Engineer: The target is a HEAT repeat protein from Kribbella: MKPIRLPLREEFAALLTKLVAAVGEAPDLYADYGRWQLYRVAAADAGLRELLLSVVEEEPDRALARAVVVYMLEQVGPDEHAQWIERLGEGEREFAERRSTEWRVLLRAREHALSRDEVETSLDGWSDWLQLRIPPYVEAEARRIIEERGRTARIRQLAKAPNDLKN

The starting design is an 88-residue minibinder: MTSKEKAIKAAKKIAKKAEKNKDLFVSIERREDFVKVVESLSEDDYEKLIKLFDYGDRNKEKALSSKDEKIKKAVFIFLMYGDEVLFS

Folding the sequences together gives this model.
Amino acid sequence: MKPIRLPLREEFAALLTKLVAAVGEAPDLYADYGRWQLYRVAAADAGLRELLLSVVEEEPDRALARAVVVYMLEQVGPDEHAQWIERLGEGEREFAERRSTEWRVLLRAREHALSRDEVETSLDGWSDWLQLRIPPYVEAEARRIIEERGRTARIRQLAKAPNDLKN
Amino acid sequence: MTSKEKAIKAAKKIAKKAEKNKDLFVSIERREDFVKVVESLSEDDYEKLIKLFDYGDRNKEKALSSKDEKIKKAVFIFLMYGDEVLFS
Repeated sequence: MKPIRLPLREEFAALLTKLVAAVGEAPDLYADYGRWQLYRVAAADAGLRELLLSVVEEEPDRALARAVVVYMLEQVGPDEHAQWIERLGEGEREFAERRSTEWRVLLRAREHALSRDEVETSLDGWSDWLQLRIPPYVEAEARRIIEERGRTARIRQLAKAPNDLKN
Repeated sequence: MTSKEKAIKAAKKIAKKAEKNKDLFVSIERREDFVKVVESLSEDDYEKLIKLFDYGDRNKEKALSSKDEKIKKAVFIFLMYGDEVLFS
């Protein structure tokens, strides 16, 4: 598969140069795969987050920018989600905002603070992503609800045997 | 259906869904190249890719990122574009 190449604006190229120097790797910066590889390595380093925020804001491939933001929602706590989402344009934010909301639900479940009644009431409004990830962290009654009402066969199967997919 | 057939079907489903949401991909060429990359994988890699796709297990990307450039690109494409396409 051929990488997609875009001309680099001077300001963006300068940010990438700083990021390459900090990461110590120089992939093909004209290709989205090269920039994606760089960004994922940078995302693992909390000391590079301010630089990565600036890079994401200037990234000309807005699908790549959104993918990085969604990835960072996994890497940082919910209190930091807003600053990442704000690097996206207003018409680019909806998916990340929904994922951020659902991360908060998942984190409450991981802290054993998600009740059976909340599952019963909210399940149909959750994305497949959240329905798939909740079962390991809720009590048997809540898991039974997901086993019966989960949107897909894979979600229902996981609710039956949730420890098969523990992280 | 074989693991290869399942992986190709999944890749075509992602590519078709991405046509309806053009903001998720840089170009149509990227979507077509994605299917070609998936078609070139080994049978063992097809099974791993389908499980990653079905479960969204991003930690599998490291297990698939040997020196095989085709597998590395397929994993990055699924992780870069697949999450939003599949779990919107």

Analyst: All structures and binding effects here are a prediction model's judgments, not measurements.

Engineer: What do K73V in binder helix 5 and F87L in helix 6 do?

Analyst: The starting design has no reliable placement, so neither residue has assignable contacts. The model rates this variant less likely to bind. It has no reliable placement either, leaving the cause unclear.

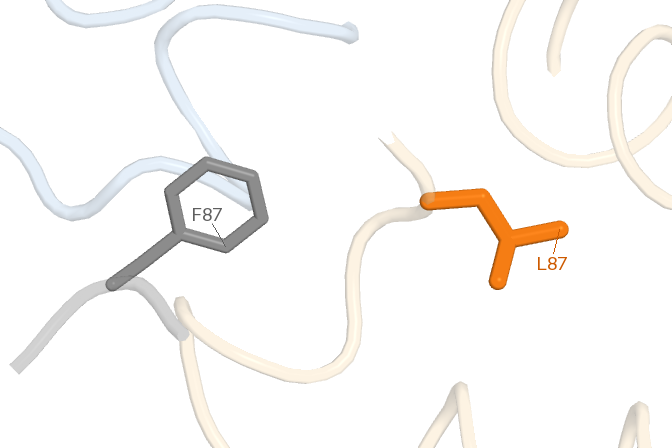
F87L, with the old binder overlaid on the new pose and no target residue in range; close-ups show old side chains gray, new ones orange and target residues blue. The close-ups each come from a single predicted structure, whose polar contacts are dashed; only those that persist from model to model count as bonds in the text.

Engineer: And K72Y, in helix 5?

Analyst: Binding is predicted to be less likely. A ring replaces a positive charge, but there is no trustworthy pose to explain the effect.

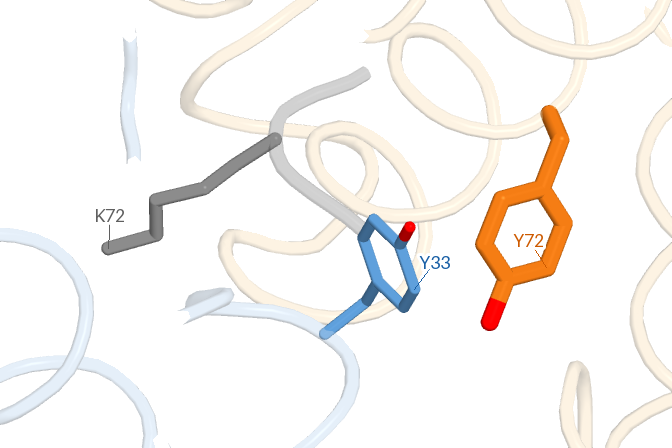
K72Y near target Y33, with the old binder overlaid on the new pose.

Engineer: What about Y55F, removing a hydroxyl in helix 3?

Analyst: It is about as likely to bind, by the model. The pose remains uncertain, and the starting design stays the parent sequence.

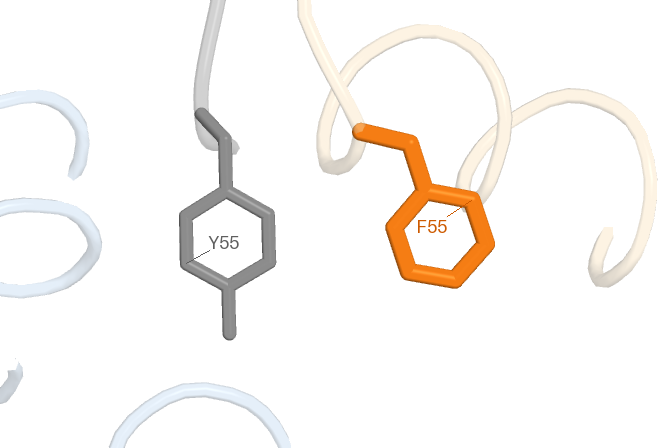
Y55F, with the old binder overlaid on the new pose and no target residue in range.

Engineer: Suppose D83M and E84K replace two acids in helix 6?

Analyst: The predicted chance of binding hardly moves. No dependable pose emerges, and neither edit is kept.

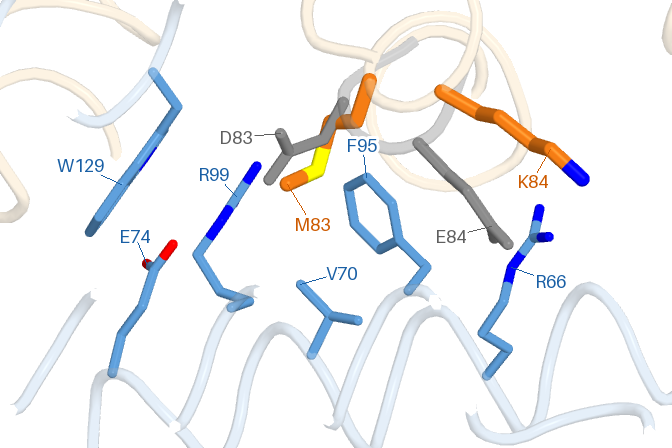
D83M and E84K among target R66, E74, F95, R99 and W129.

Engineer: And D83N alone?

Analyst: This variant is more likely to bind, by the model, and becomes the parent sequence. N83 rests against target F95. Removing a negative charge near target E74 may help, though the previous variant also removes it, so the amide itself may matter.

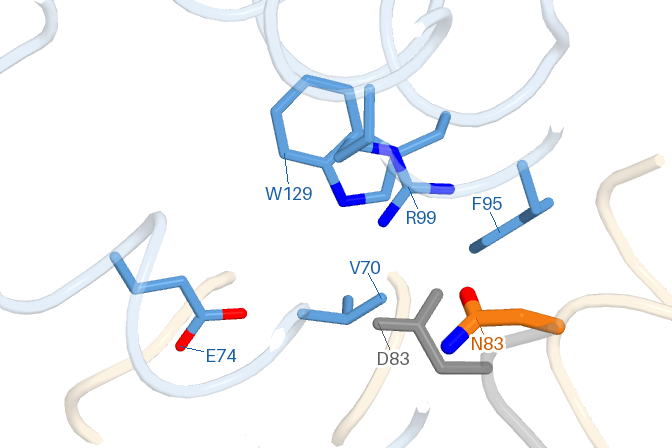
D83N among target V70, E74, F95, R99 and W129.

Engineer: How about A10L in helix 1 with E84P in helix 6?

Analyst: A10 has no consistent target contact, while E84 forms a salt bridge with target R66. The model finds binding far more likely, and both edits carry forward. L10 stays off the interface, and P84 meets target F95. The binder shifts: its R30 leaves the target's N-terminus, and its Y55 gains hydrogen bonds to target R133 and R154. Proline may favor this seating by constraining the backbone, but neither edit is isolated.

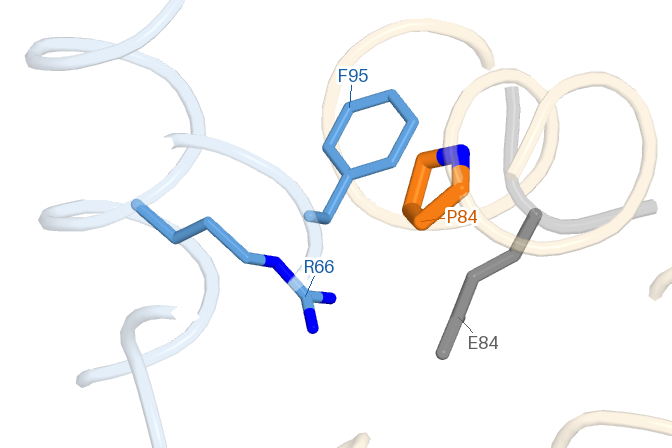
E84P beside target R66 and F95.

Engineer: What happens with M80L in helix 5 and N83M?

Analyst: M80 lies against target A63 and L64, its backbone hydrogen-bonding to target R66. N83 touches target F95 and hydrogen-bonds to target R99. The pair lowers the computed likelihood of binding. L80 preserves its position's contacts, but M83 only grazes target F95 and W129, and binder D57 loses its links to target R99 and W129. Losing the polar group at 83 is the likelier cause.

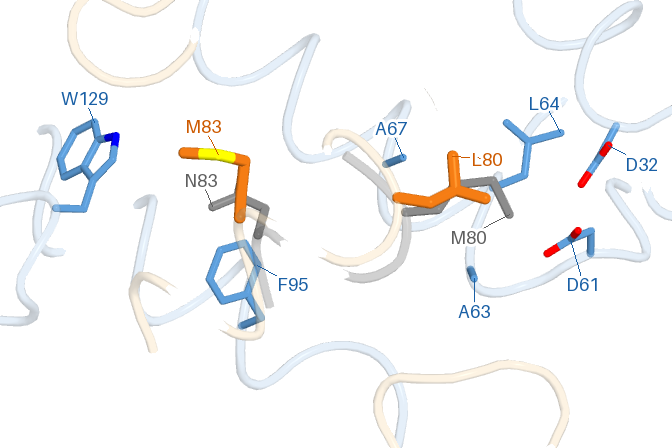
M80L and N83M with target A63, L64, F95 and W129.

Engineer: And S42D, in a loop?

Analyst: S42 has no lasting contact with the target. The variant comes out less likely to bind in the prediction. D42 makes no steady contact either, yet binder Y55, K60 and E69 lose interactions with target R154, Y71 and Q37, respectively. Local contacts don't explain why.

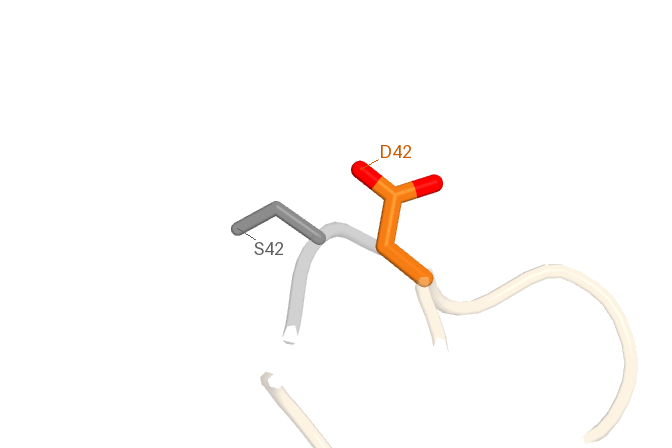
S42D, with no target residue near enough to draw.

Engineer: What of R30K, A63L, M80L and Y81F together?

Analyst: R30, in helix 2, forms a salt bridge with target D32, and binder A63, in helix 4, is off the interface. M80 and loop residue Y81 both touch target A63. By the model, binding becomes far more likely, so all four edits join the parent sequence. Only L80 holds steady contact, against target A63 and L64. Leucine may suit that nonpolar patch, but the contacts don't account for so large a gain, and no single edit can take credit.

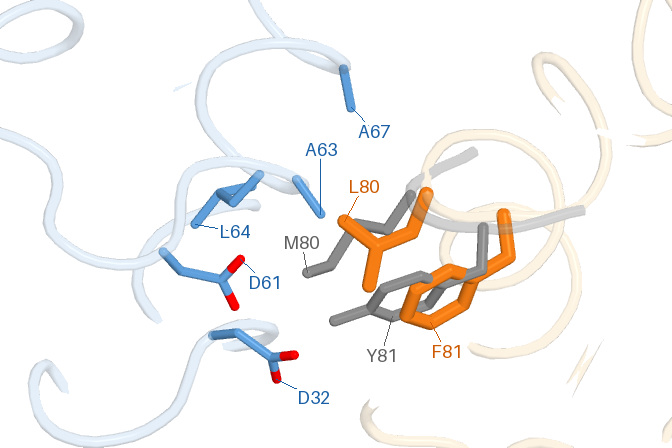
M80L and Y81F near target D32, D61, A63, L64 and A67.

Engineer: How do D57V in a loop and S88M at the C-terminus fare?

Analyst: D57 hydrogen-bonds to target W129 and pairs with target R133, although it sits near the acidic target E74. S88 touches target F95. Predicted binding is far less likely, and the binder loses its defined pose. Valine can make neither of aspartate's polar interactions, a plausible cause, though S88M may contribute.

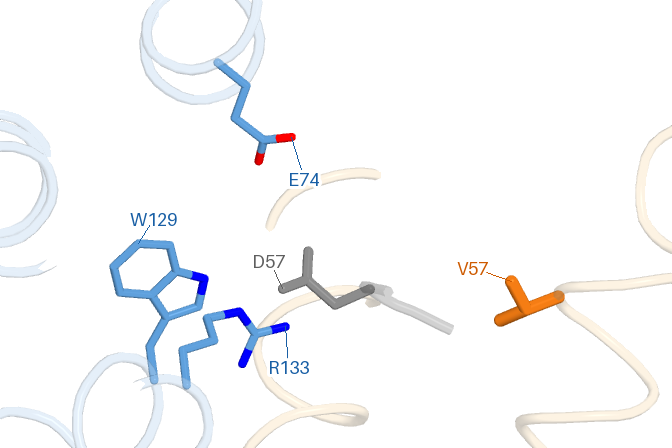
D57V with target E74, W129 and R133, the variant overlaid on the earlier pose.

Engineer: And K72Q, L79A, N83Y and F87R, across helices 5 and 6?

Analyst: K72 brushes target Y33 and Q37, L79 contacts target W36, and N83 engages target F95 and R99. F87 lies against target W129 and L132. The model makes this variant far less likely to bind. In a shifted pose, Q72 hydrogen-bonds to target Q37, but A79 loses contact, while Y83 and R87 merely skim target W129 and R154, respectively. Lost hydrophobic packing probably matters, although the edits can't be separated.

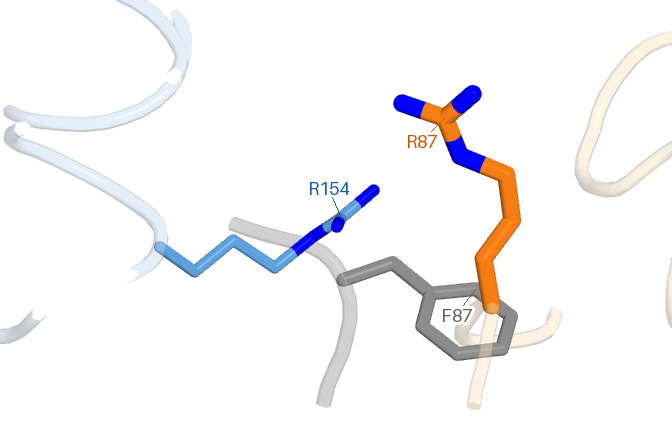
F87R near target R154, with the old binder overlaid on the new pose.

Engineer: What does N83H do?

Analyst: N83 has those same partners, target F95 and R99. Histidine raises the modelled likelihood of binding and is kept. It retains both interactions and adds packing against target W129, while binder D23 and L24 gain backbone hydrogen bonds to target R66. Its compact polar ring seems to supply packing and hydrogen bonding together, where methionine lacks the polarity and tyrosine may be too large.

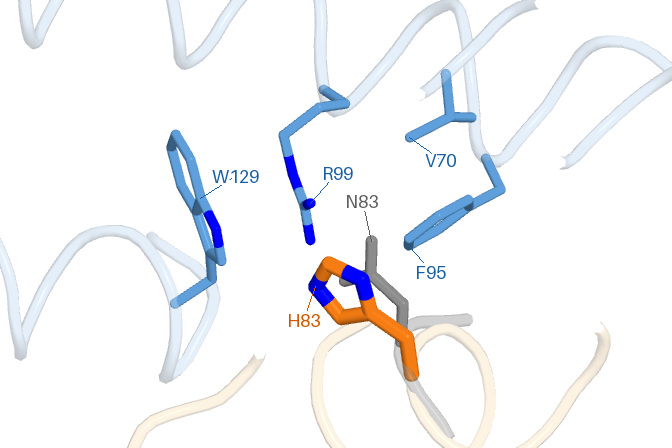
N83H among target V70, F95, R99 and W129.

Engineer: And I77F, in helix 5?

Analyst: I77 has no stable target contact. Binding is less likely, by the model, so the parent sequence stands. F77 has none either. Binder E47 gains contacts with target T152 and A153, while binder D23 and L24 lose their bonds to target R66. The larger side chain may alter the fit indirectly.

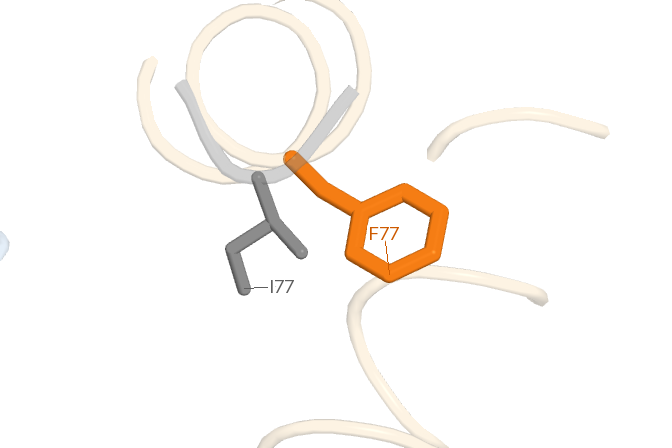
I77F, with no target residue near enough to draw.

Engineer: What about L24V and R58P in loops, plus K73N and F76M in helix 5?

Analyst: L24 makes its backbone bond to target R66, R58 contacts target L165, and K73 leans on target Y33. F76 nestles among target D32, Y33, W36 and L64. The variant is computed to be far less likely to bind, with no reliable placement. Losing the aromatic ring or restricting the loop with proline could each be responsible, as could the other edits.

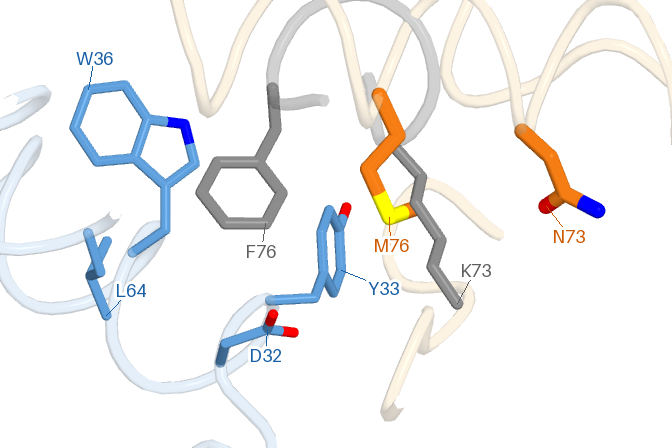
F76M and K73N with target D32, Y33, W36 and L64.

Engineer: And R58I together with I77F?

Analyst: R58 touches target L165 and hydrogen-bonds to its backbone, but lies near the similarly positive target R133. I77 is off the interface. The model judges the pair more likely to bind, and both are kept. I58 still packs against target L165, F77 grazes target D32, and binder F76 loses target L64. Since I77F alone is unfavorable, R58I appears responsible, probably by removing repulsion while preserving nonpolar contact.

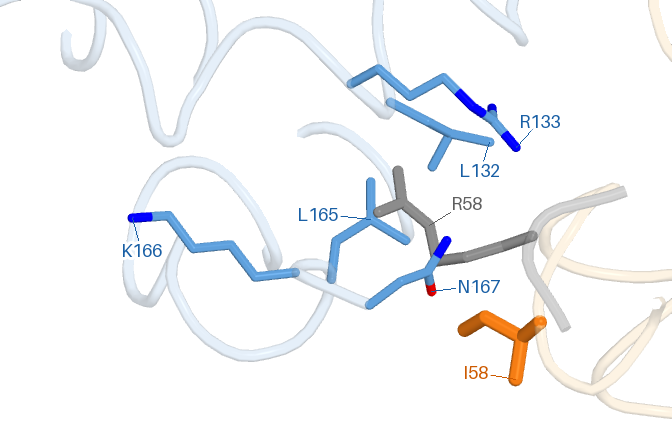
R58I beside target L132, R133, L165, K166 and N167.

Engineer: Which design comes out best overall?

Analyst: That one, which is predicted to be far more likely to bind than the start. It carries A10L, R30K, R58I, A63L, I77F, M80L, Y81F, D83H and E84P: MTSKEKAIKLAKKIAKKAEKNKDLFVSIEKREDFVKVVESLSEDDYEKLIKLFDYGDINKEKLLSSKDEKIKKAVFFFLLFGHPVLFS

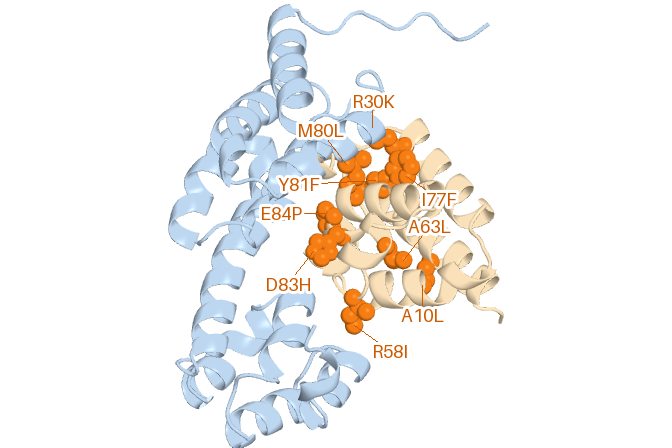
The final complex, with the target pale blue, the binder pale orange and side chains that differ from the start as orange spheres.

Engineer: What does this target want from a binder?

Analyst: The predictions favor a compact, hydrogen-bonding side chain at binder position 83, preferably histidine, against target F95, R99 and W129. At 58, they favor nonpolar isoleucine against target L165.

Other preferences rest on grouped edits or modelled contacts. Hydrophobic F76 and L79 cover target W36, L80 meets target A63 and L64, P84 meets target F95, and aromatic F87 and Y55 reach target W129 and L132, respectively. Around them, binder D54, D57 and E61 pair with target R154, R133 and R40, while binder K30 and K60 pair with target D32 and E74.

The predictions argue against an acid at 83, a positive charge beside target R133, and edit combinations that strip away D57 or the rings at 76 and 87.